A nanobody against Spiroplasma nitrogen regulatory protein P-II, one substitution at a time

The target is nitrogen regulatory protein P-II from Spiroplasma: MIVNEKSNLLIVYFETGEEVINQISNIIREYKLIDAKISGYGYLERIEYGVLSQIDPFFLSKHLQEGLITVTDFLGMIENREFNIMVSSVDSNFLRHQGKLISGIVINSFTLILEILTTE

The starting binder is a 119-residue nanobody: QVQLQESGGGLVQPGGSLRLSCAASGFTFSDYLMYWVRQAPEKGLEWVSTISDSGSTAYYKDSVKGRFTVSRDNAKNTLYLQMNSLKPEDAAQYYCATTDYGYTYKRYRGQGTQVTVSS

Co-folded model of the target and the binder:
């Protein structure tokens, strides 16, 4: 991955084969991020996502799609060094894959934008 | 209690081979993607490899593709990294890692094992 720093923004360019959740965790540790807004866009060859199916106890049903995937929404937040990502995507058969991102393998390119919040 | 412990690091000459192991406990190992990451002095964490929960699919950083092979034995709760044709740029502290995806993501990694490549 390549990281470009612009004022309070980190702009991250992922490469083919990188897994976005693991790499966000690495960025949080390396850049000592505490609080930030997360957005992004790009393409995946594998998405694993959770859909809320039960609250008591809390449970996400896990879903897997492999193939060409276009990410249409990628939103989250880092709060006290922990983060969550909600994703909307569509595959090459125009089926939707939406929920909490468990893992995403990049193909071609993926751009992540971290807007650092200055309330240290 | 999640525990990951790396082993198998050491000193090798350029072109040499090492096999790293990662012993896992305290979670259902077979349910999780596993990662190898590394850190050289004065550098950030660098992703090396990912392996699927079943072990059927593996992904590699381009600079190690064809030289490194990630594998897992889910019966033994162990992750492996076979490193062949080692180069000076491969010298780093190597960590195995996983992420729990419950209410928030929780990242687990071991303390690492050192790989040194020198003539």
């Amino acid at each position: 991955m390549i990281v470009n720093e612009k004022s309070n923004l980190l702009i991250v360019y992922f490469e083919t084969g990188e897994e976005v959740i693991n790499q966000i965790s690495n960025i949080i540790r390396e850049y000592k991020l505490i609080d930030a807004k997360i957005s992004g866009y790009g393409y995946l060859e594998r998405i694993e996502y959770g859909v809320l199916s039960q609250i008591d106890p809390f449970f996400l049903s896990k879903h897997l799609q492999e193939g060409l995937i276009t990410v249409t929404d990628f939103l989250g937040m880092i709060e006290n060094r922990e983060f969550n990502i909600m994703v909307s995507s569509v595959d090459s058969n125009f089926l939707r894959h939406q929920g909490k991102l468990i893992s995403g393998i990049v193909i071609n390119s993926f751009t992540l934008i971290l807007e650092i919040l200055t309330t240290e | 209690q999640v525990q990951l412990q790396e082993s198998g690091g050491g000193l090798v000459q350029p072109g040499g081979s090492l096999r790293l192991s990662c012993a896992a406990s305290g979670f259902t190992f077979s349910d999780y993607l596993m990662y190898w990451v590394r850190q050289a002095p004065e550098k950030g964490l660098e992703w090396v490899s990912t392996i699927s929960d079943s072990g059927s699919t593996a992904y590699y950083k381009d600079s190690v593709k064809g030289r490194f092979t990630v594998s897992r034995d889910n019966a033994k709760n162990t992750l492996y990294l076979q490193m062949n044709s080692l180069k000076p740029e491969d010298a780093a502290q190597y960590y195995c890692a996983t992420t729990d995806y419950g209410y928030t993501y929780k990242r687990y990694r071991g303390q690492g094992t050192q790989v040194t490549v020198s003539s």

The site on the target includes a loop from E15 to E19, a helix spanning I21 to E30, and strands bearing E45, R46, E48, E82 to I85 and K100 to I105. Numbering runs sequentially along each chain and follows no antibody scheme. All structures and binding effects here come from computation rather than experiment.

Each round makes one substitution in the binder and compares the result with the best design so far.

Is R107Y, in CDR3, better, worse or the same as the starting design? Prediction: Far better, and it is carried forward. Arginine lies against target S25 and hydrogen bonds to N26. Tyrosine keeps both interactions and also rests on target N26 and R29, suggesting that a neutral ring suits this helix better than a positive charge near R29.

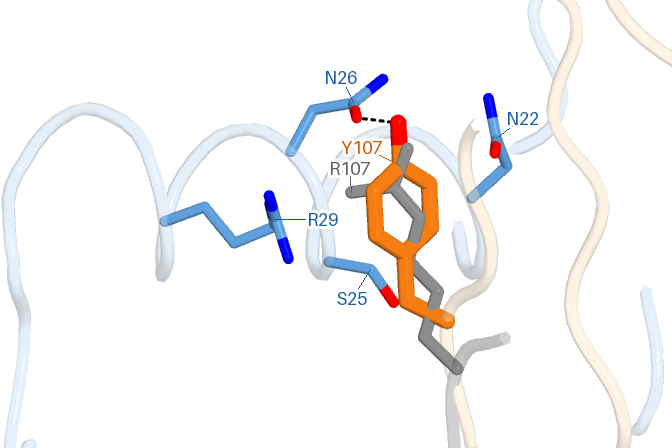
R107Y is shown with the old side chain in gray, the new one in orange, and target N22, S25, N26 and R29 in blue. Each close-up shows one of several predicted models, with close polar atoms joined by dashes; only those that persist from model to model count as bonds in the text.

Is T99H, also in CDR3, worth making? Prediction: Not for binding, which stays about the same, so threonine remains. Both side chains touch target I21. Histidine adds a hydrogen bond to the target's I102 backbone, and binder Y107 gains one to target N22, but extra bonds need not bring a net gain.

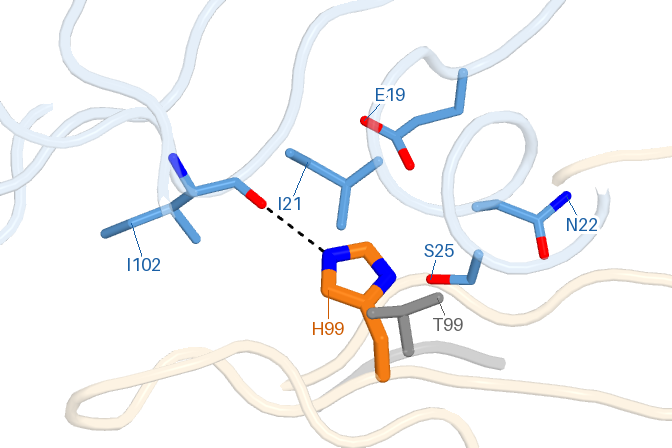
T99H is shown with target I21, N22 and I102.

Does Y107W reduce binding to the target? Prediction: Yes, greatly, so tyrosine stays. Tyrosine fits against target S25, N26 and R29, whereas the tryptophan variant cannot be placed reliably. The larger ring may fit poorly or forfeit the hydrogen bond to N26.

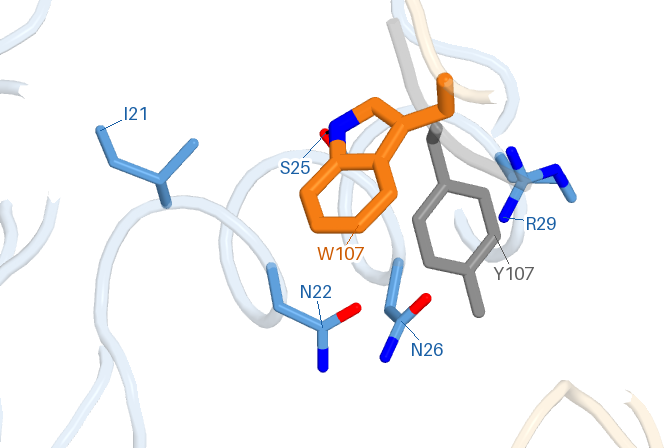
Y107W is shown with target S25, N26 and R29.

Would Y105L, in CDR3, count as an affinity-maturing change? Prediction: No, it erodes affinity severely. Tyrosine nestles among target I21, F83, N84, K100 and L101 and hydrogen bonds to the backbone of I85 and L101. The leucine variant has no dependable pose, so its lack of a ring and hydroxyl is only a plausible cause.

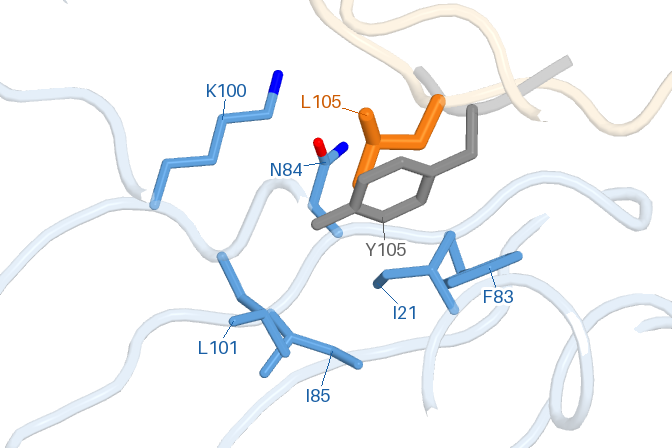
Y105L is shown with target I21, F83, I85 and L101.

Does D53L, in CDR2, improve affinity? Prediction: No, affinity drops. Aspartate and leucine both just graze target R46, so the contacts do not explain the loss. A negative charge may simply be more welcome beside that arginine.

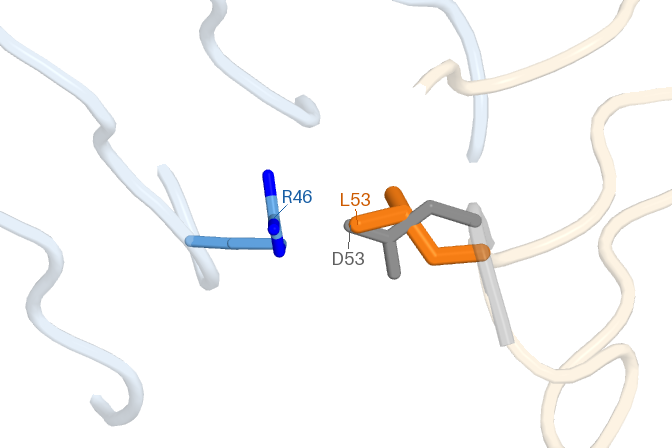
D53L is shown with target R46.

What does L33H, in CDR1, do to affinity? Prediction: It reduces it sharply. Leucine brushes target E19, R46, S103 and I105. Histidine hydrogen bonds to target R46 and E48, and binder Y103 gains contact with target F58. These gains leave the result unexplained, though pulling polar groups out of water may cost more than the new bonds repay.

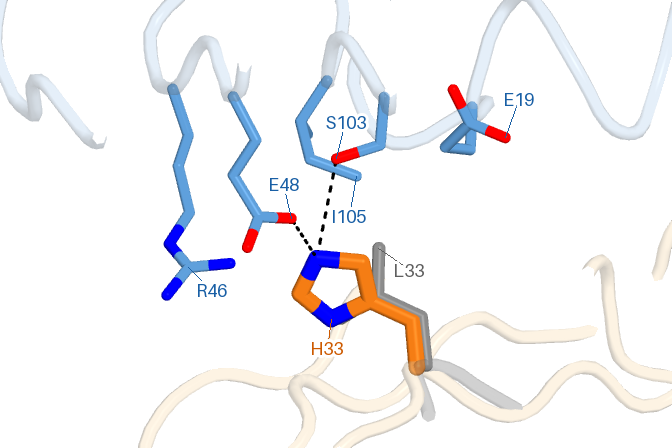
L33H is shown with target E19, R46, E48 and I105.

Is T57K, in CDR2, better, worse or the same as the best design so far? Prediction: Better, and it is kept alongside R107Y. Threonine has no lasting contact with the target. Lysine just reaches target E66, while binder D53 gains a salt bridge to target R46. The benefit may come from that bridge or from placing a positive charge near acidic residues.

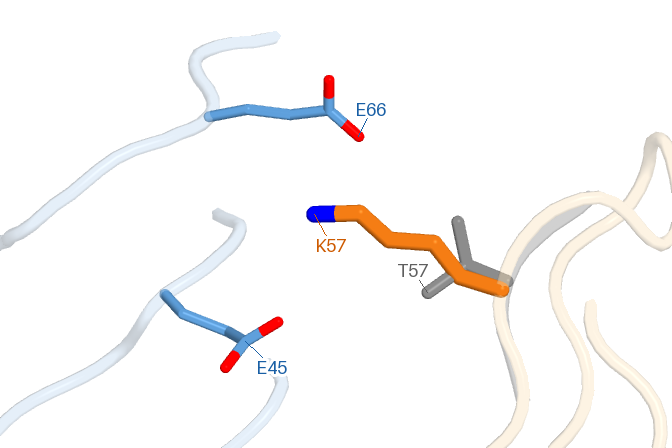
T57K is shown with target E45 and E66.

Is T104N, in CDR3, worth a try? Prediction: Not for binding, as little change is expected, and threonine stays. Threonine leans on target E82, while asparagine hydrogen bonds to it. The two ways of meeting this glutamate appear roughly equivalent.

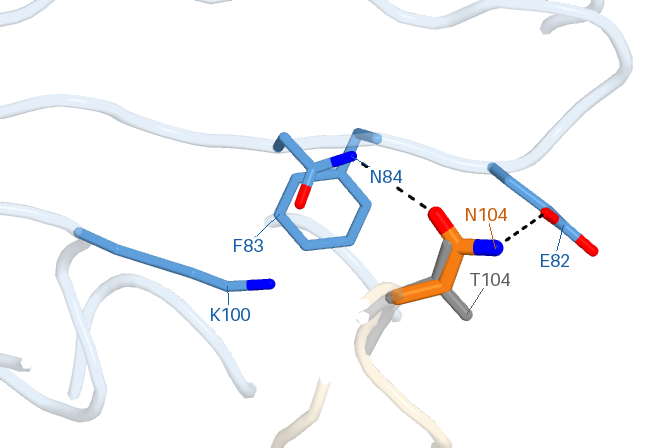
T104N is shown with target E82, F83, N84 and K100.

Does K57A reduce binding? Prediction: Yes, it does, so lysine is retained. Alanine gives up the light contact with target E66, and a backbone hydrogen bond from binder L45 to target E30 also disappears. Lysine now outranks both threonine and alanine, consistent with a role for its reach or charge.

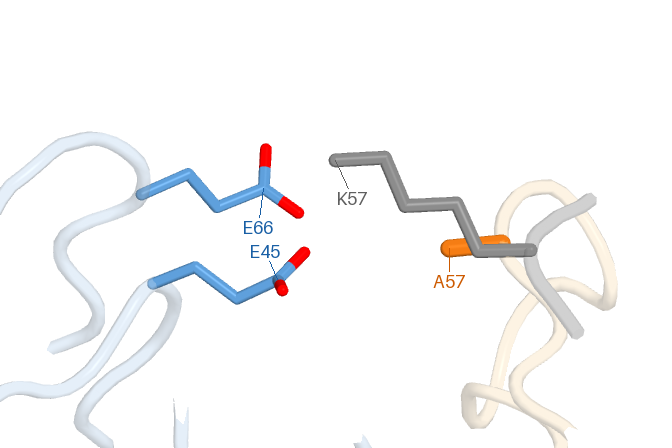
K57A is shown with target E45 and E66.

Would Y59N, in CDR2, mature affinity? Prediction: No, it erodes affinity badly. Tyrosine covers target G17, E45 and I105 and hydrogen bonds to E45. Asparagine keeps only the G17 contact, probably because it is too short to span the loop and strands.

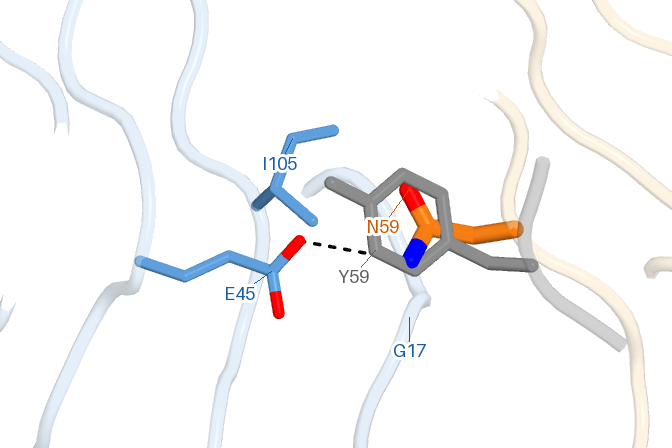
Y59N is shown with target G17, E45 and I105.

Does G102Y, in CDR3, improve the binder's affinity? Prediction: No, affinity drops steeply. The glycine backbone hydrogen bonds to target K100, whereas tyrosine finds no stable contact. Binder Y103 also loses its backbone bond to K100, and binder T104 loses touch with target E82. The loop probably needs glycine's small size or flexibility to lie along the strand.

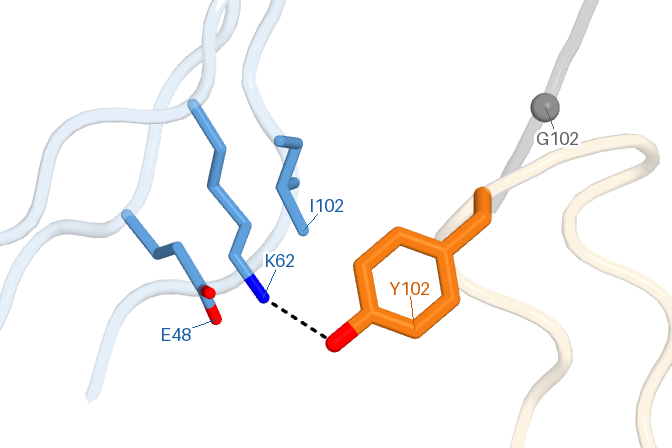
G102Y is shown with target E48, K62 and I102.

What does Y101V, next door in CDR3, do to affinity? Prediction: It reduces it. Tyrosine lies against target K62 and I102, but valine reaches only I102. The ring's extra reach seems to matter.

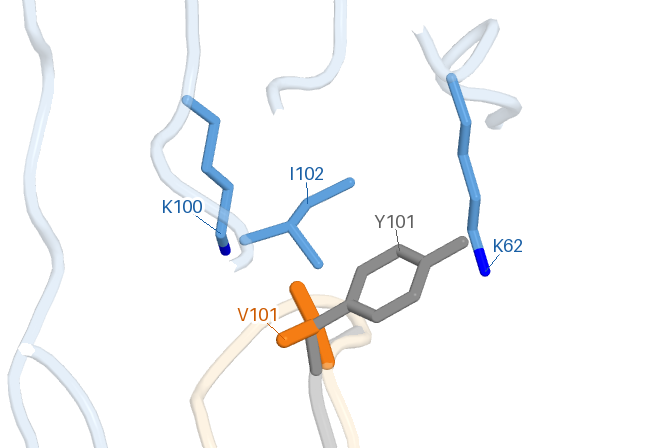
Y101V is shown with target K62, K100 and I102.

Is L33K better, worse or the same as the best design so far? Prediction: Far worse. Leucine sits lightly against target E19, R46, S103 and I105, while the lysine variant yields no trustworthy pose. A positive charge near R46 may be unfavorable, but there are no new contacts to confirm this.

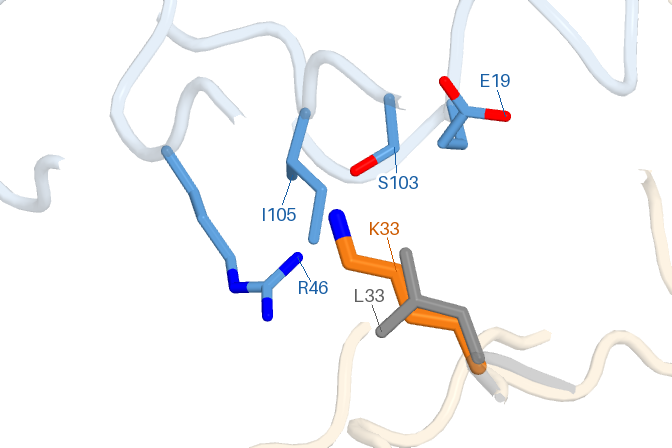
L33K is laid onto the earlier design's pose, with target E19, R46, S103 and I105.

Is S52I, in CDR2, worth making? Prediction: Probably, yes. A gain in binding is expected, and it joins T57K/R107Y. Serine makes no consistent contact, whereas isoleucine skims target R46 and I105. The larger nonpolar side chain may fill a little empty space, although such light contacts are thin evidence.

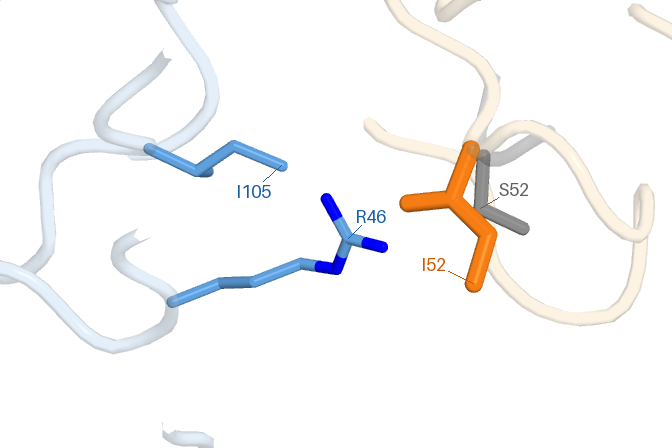
S52I is shown with target R46 and I105.

Does Y105R reduce binding? Prediction: Yes, by a large margin. Arginine still touches target I21 and F83 and bonds to the L101 backbone. It loses tyrosine's packing against target N84, K100 and L101 and the bond to I85, suggesting that a flexible, charged chain cannot fill this pocket as the ring does.

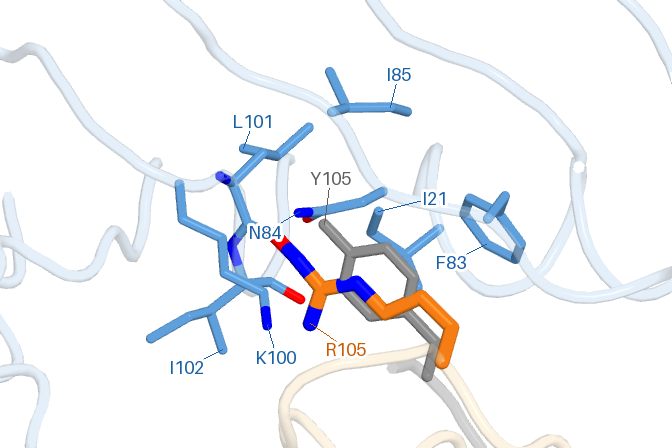
Y105R is shown with target I21, F83, I85 and L101.

Would Y105A be an affinity-maturing change? Prediction: No, it erodes affinity heavily. Of tyrosine's contacts, only the one with target F83 survives, and the hydrogen bonds to the target backbone vanish. Alanine presumably leaves the pocket mostly empty.

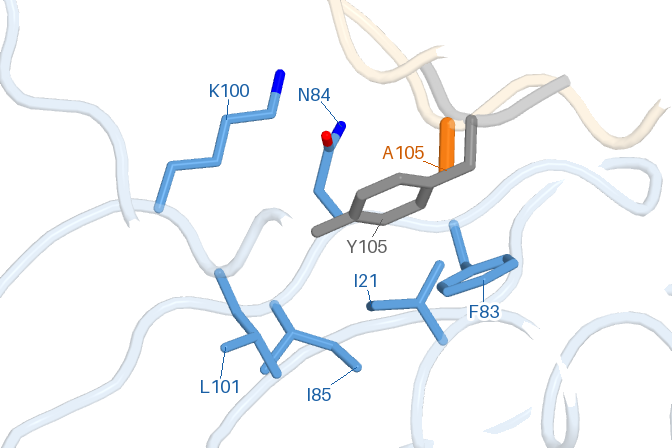
Y105A is shown with target F83, N84, I85 and L101.

Does L33K improve affinity now that the binder carries S52I? Prediction: No, affinity again drops sharply. Leucine now sits against target I105, and the lysine variant once more cannot be placed with confidence. Together with L33H, this suggests a preference for a nonpolar side chain here.

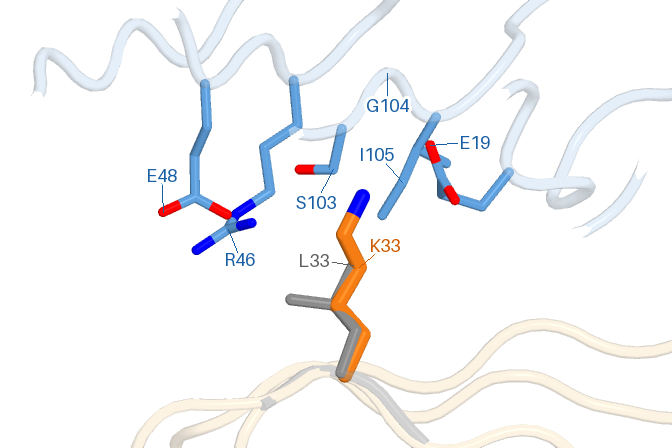
L33K is laid onto the earlier design's pose, with target R46, E48 and I105.

The best design overall is S52I/T57K/R107Y, which has a confidently modelled interface and is predicted to bind far better than the start: QVQLQESGGGLVQPGGSLRLSCAASGFTFSDYLMYWVRQAPEKGLEWVSTIIDSGSKAYYKDSVKGRFTVSRDNAKNTLYLQMNSLKPEDAAQYYCATTDYGYTYKYYRGQGTQVTVSS

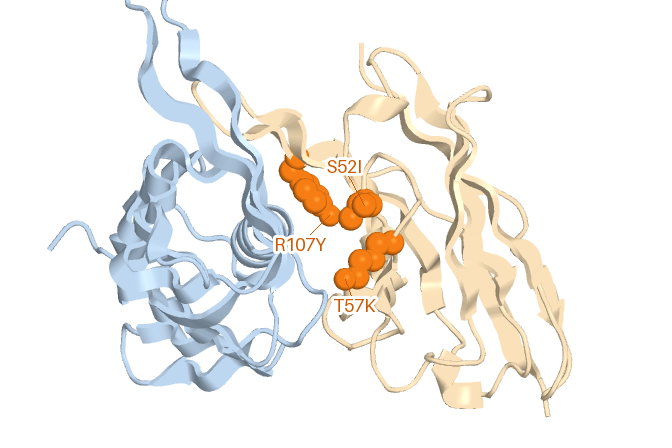
The whole final complex is shown with the target in pale blue, the binder in pale orange, and the side chains of S52I/T57K/R107Y as orange spheres.

What does this target want from a binder? The predictions favor an interface carried largely by tyrosines. Binder Y105 fills the pocket around target I21, F83 and L101, binder Y107 lies on the helix at target S25 and N26, and binder Y59 spans target G17, E45 and I105. Each combines ring packing with hydrogen bonding. Binder Y101 adds packing against target I102, while glycine at binder position 102 appears to let CDR3 form its backbone bonds to target K100.

Around that core, the predictions favor nonpolar side chains at binder positions 33 and 52, near target I105. They also favor complementary charges, with binder D53 pairing with target R46 and binder K57 with target E45 in the final model. Binder positions 99 and 104 tolerate the one alternative tried at each.

The changes to avoid in the binder, on these predictions, are replacing Y105, shrinking Y59 or Y101, enlarging Y107 to tryptophan, adding bulk at G102, putting histidine or lysine at position 33, and removing the charge from D53 or K57.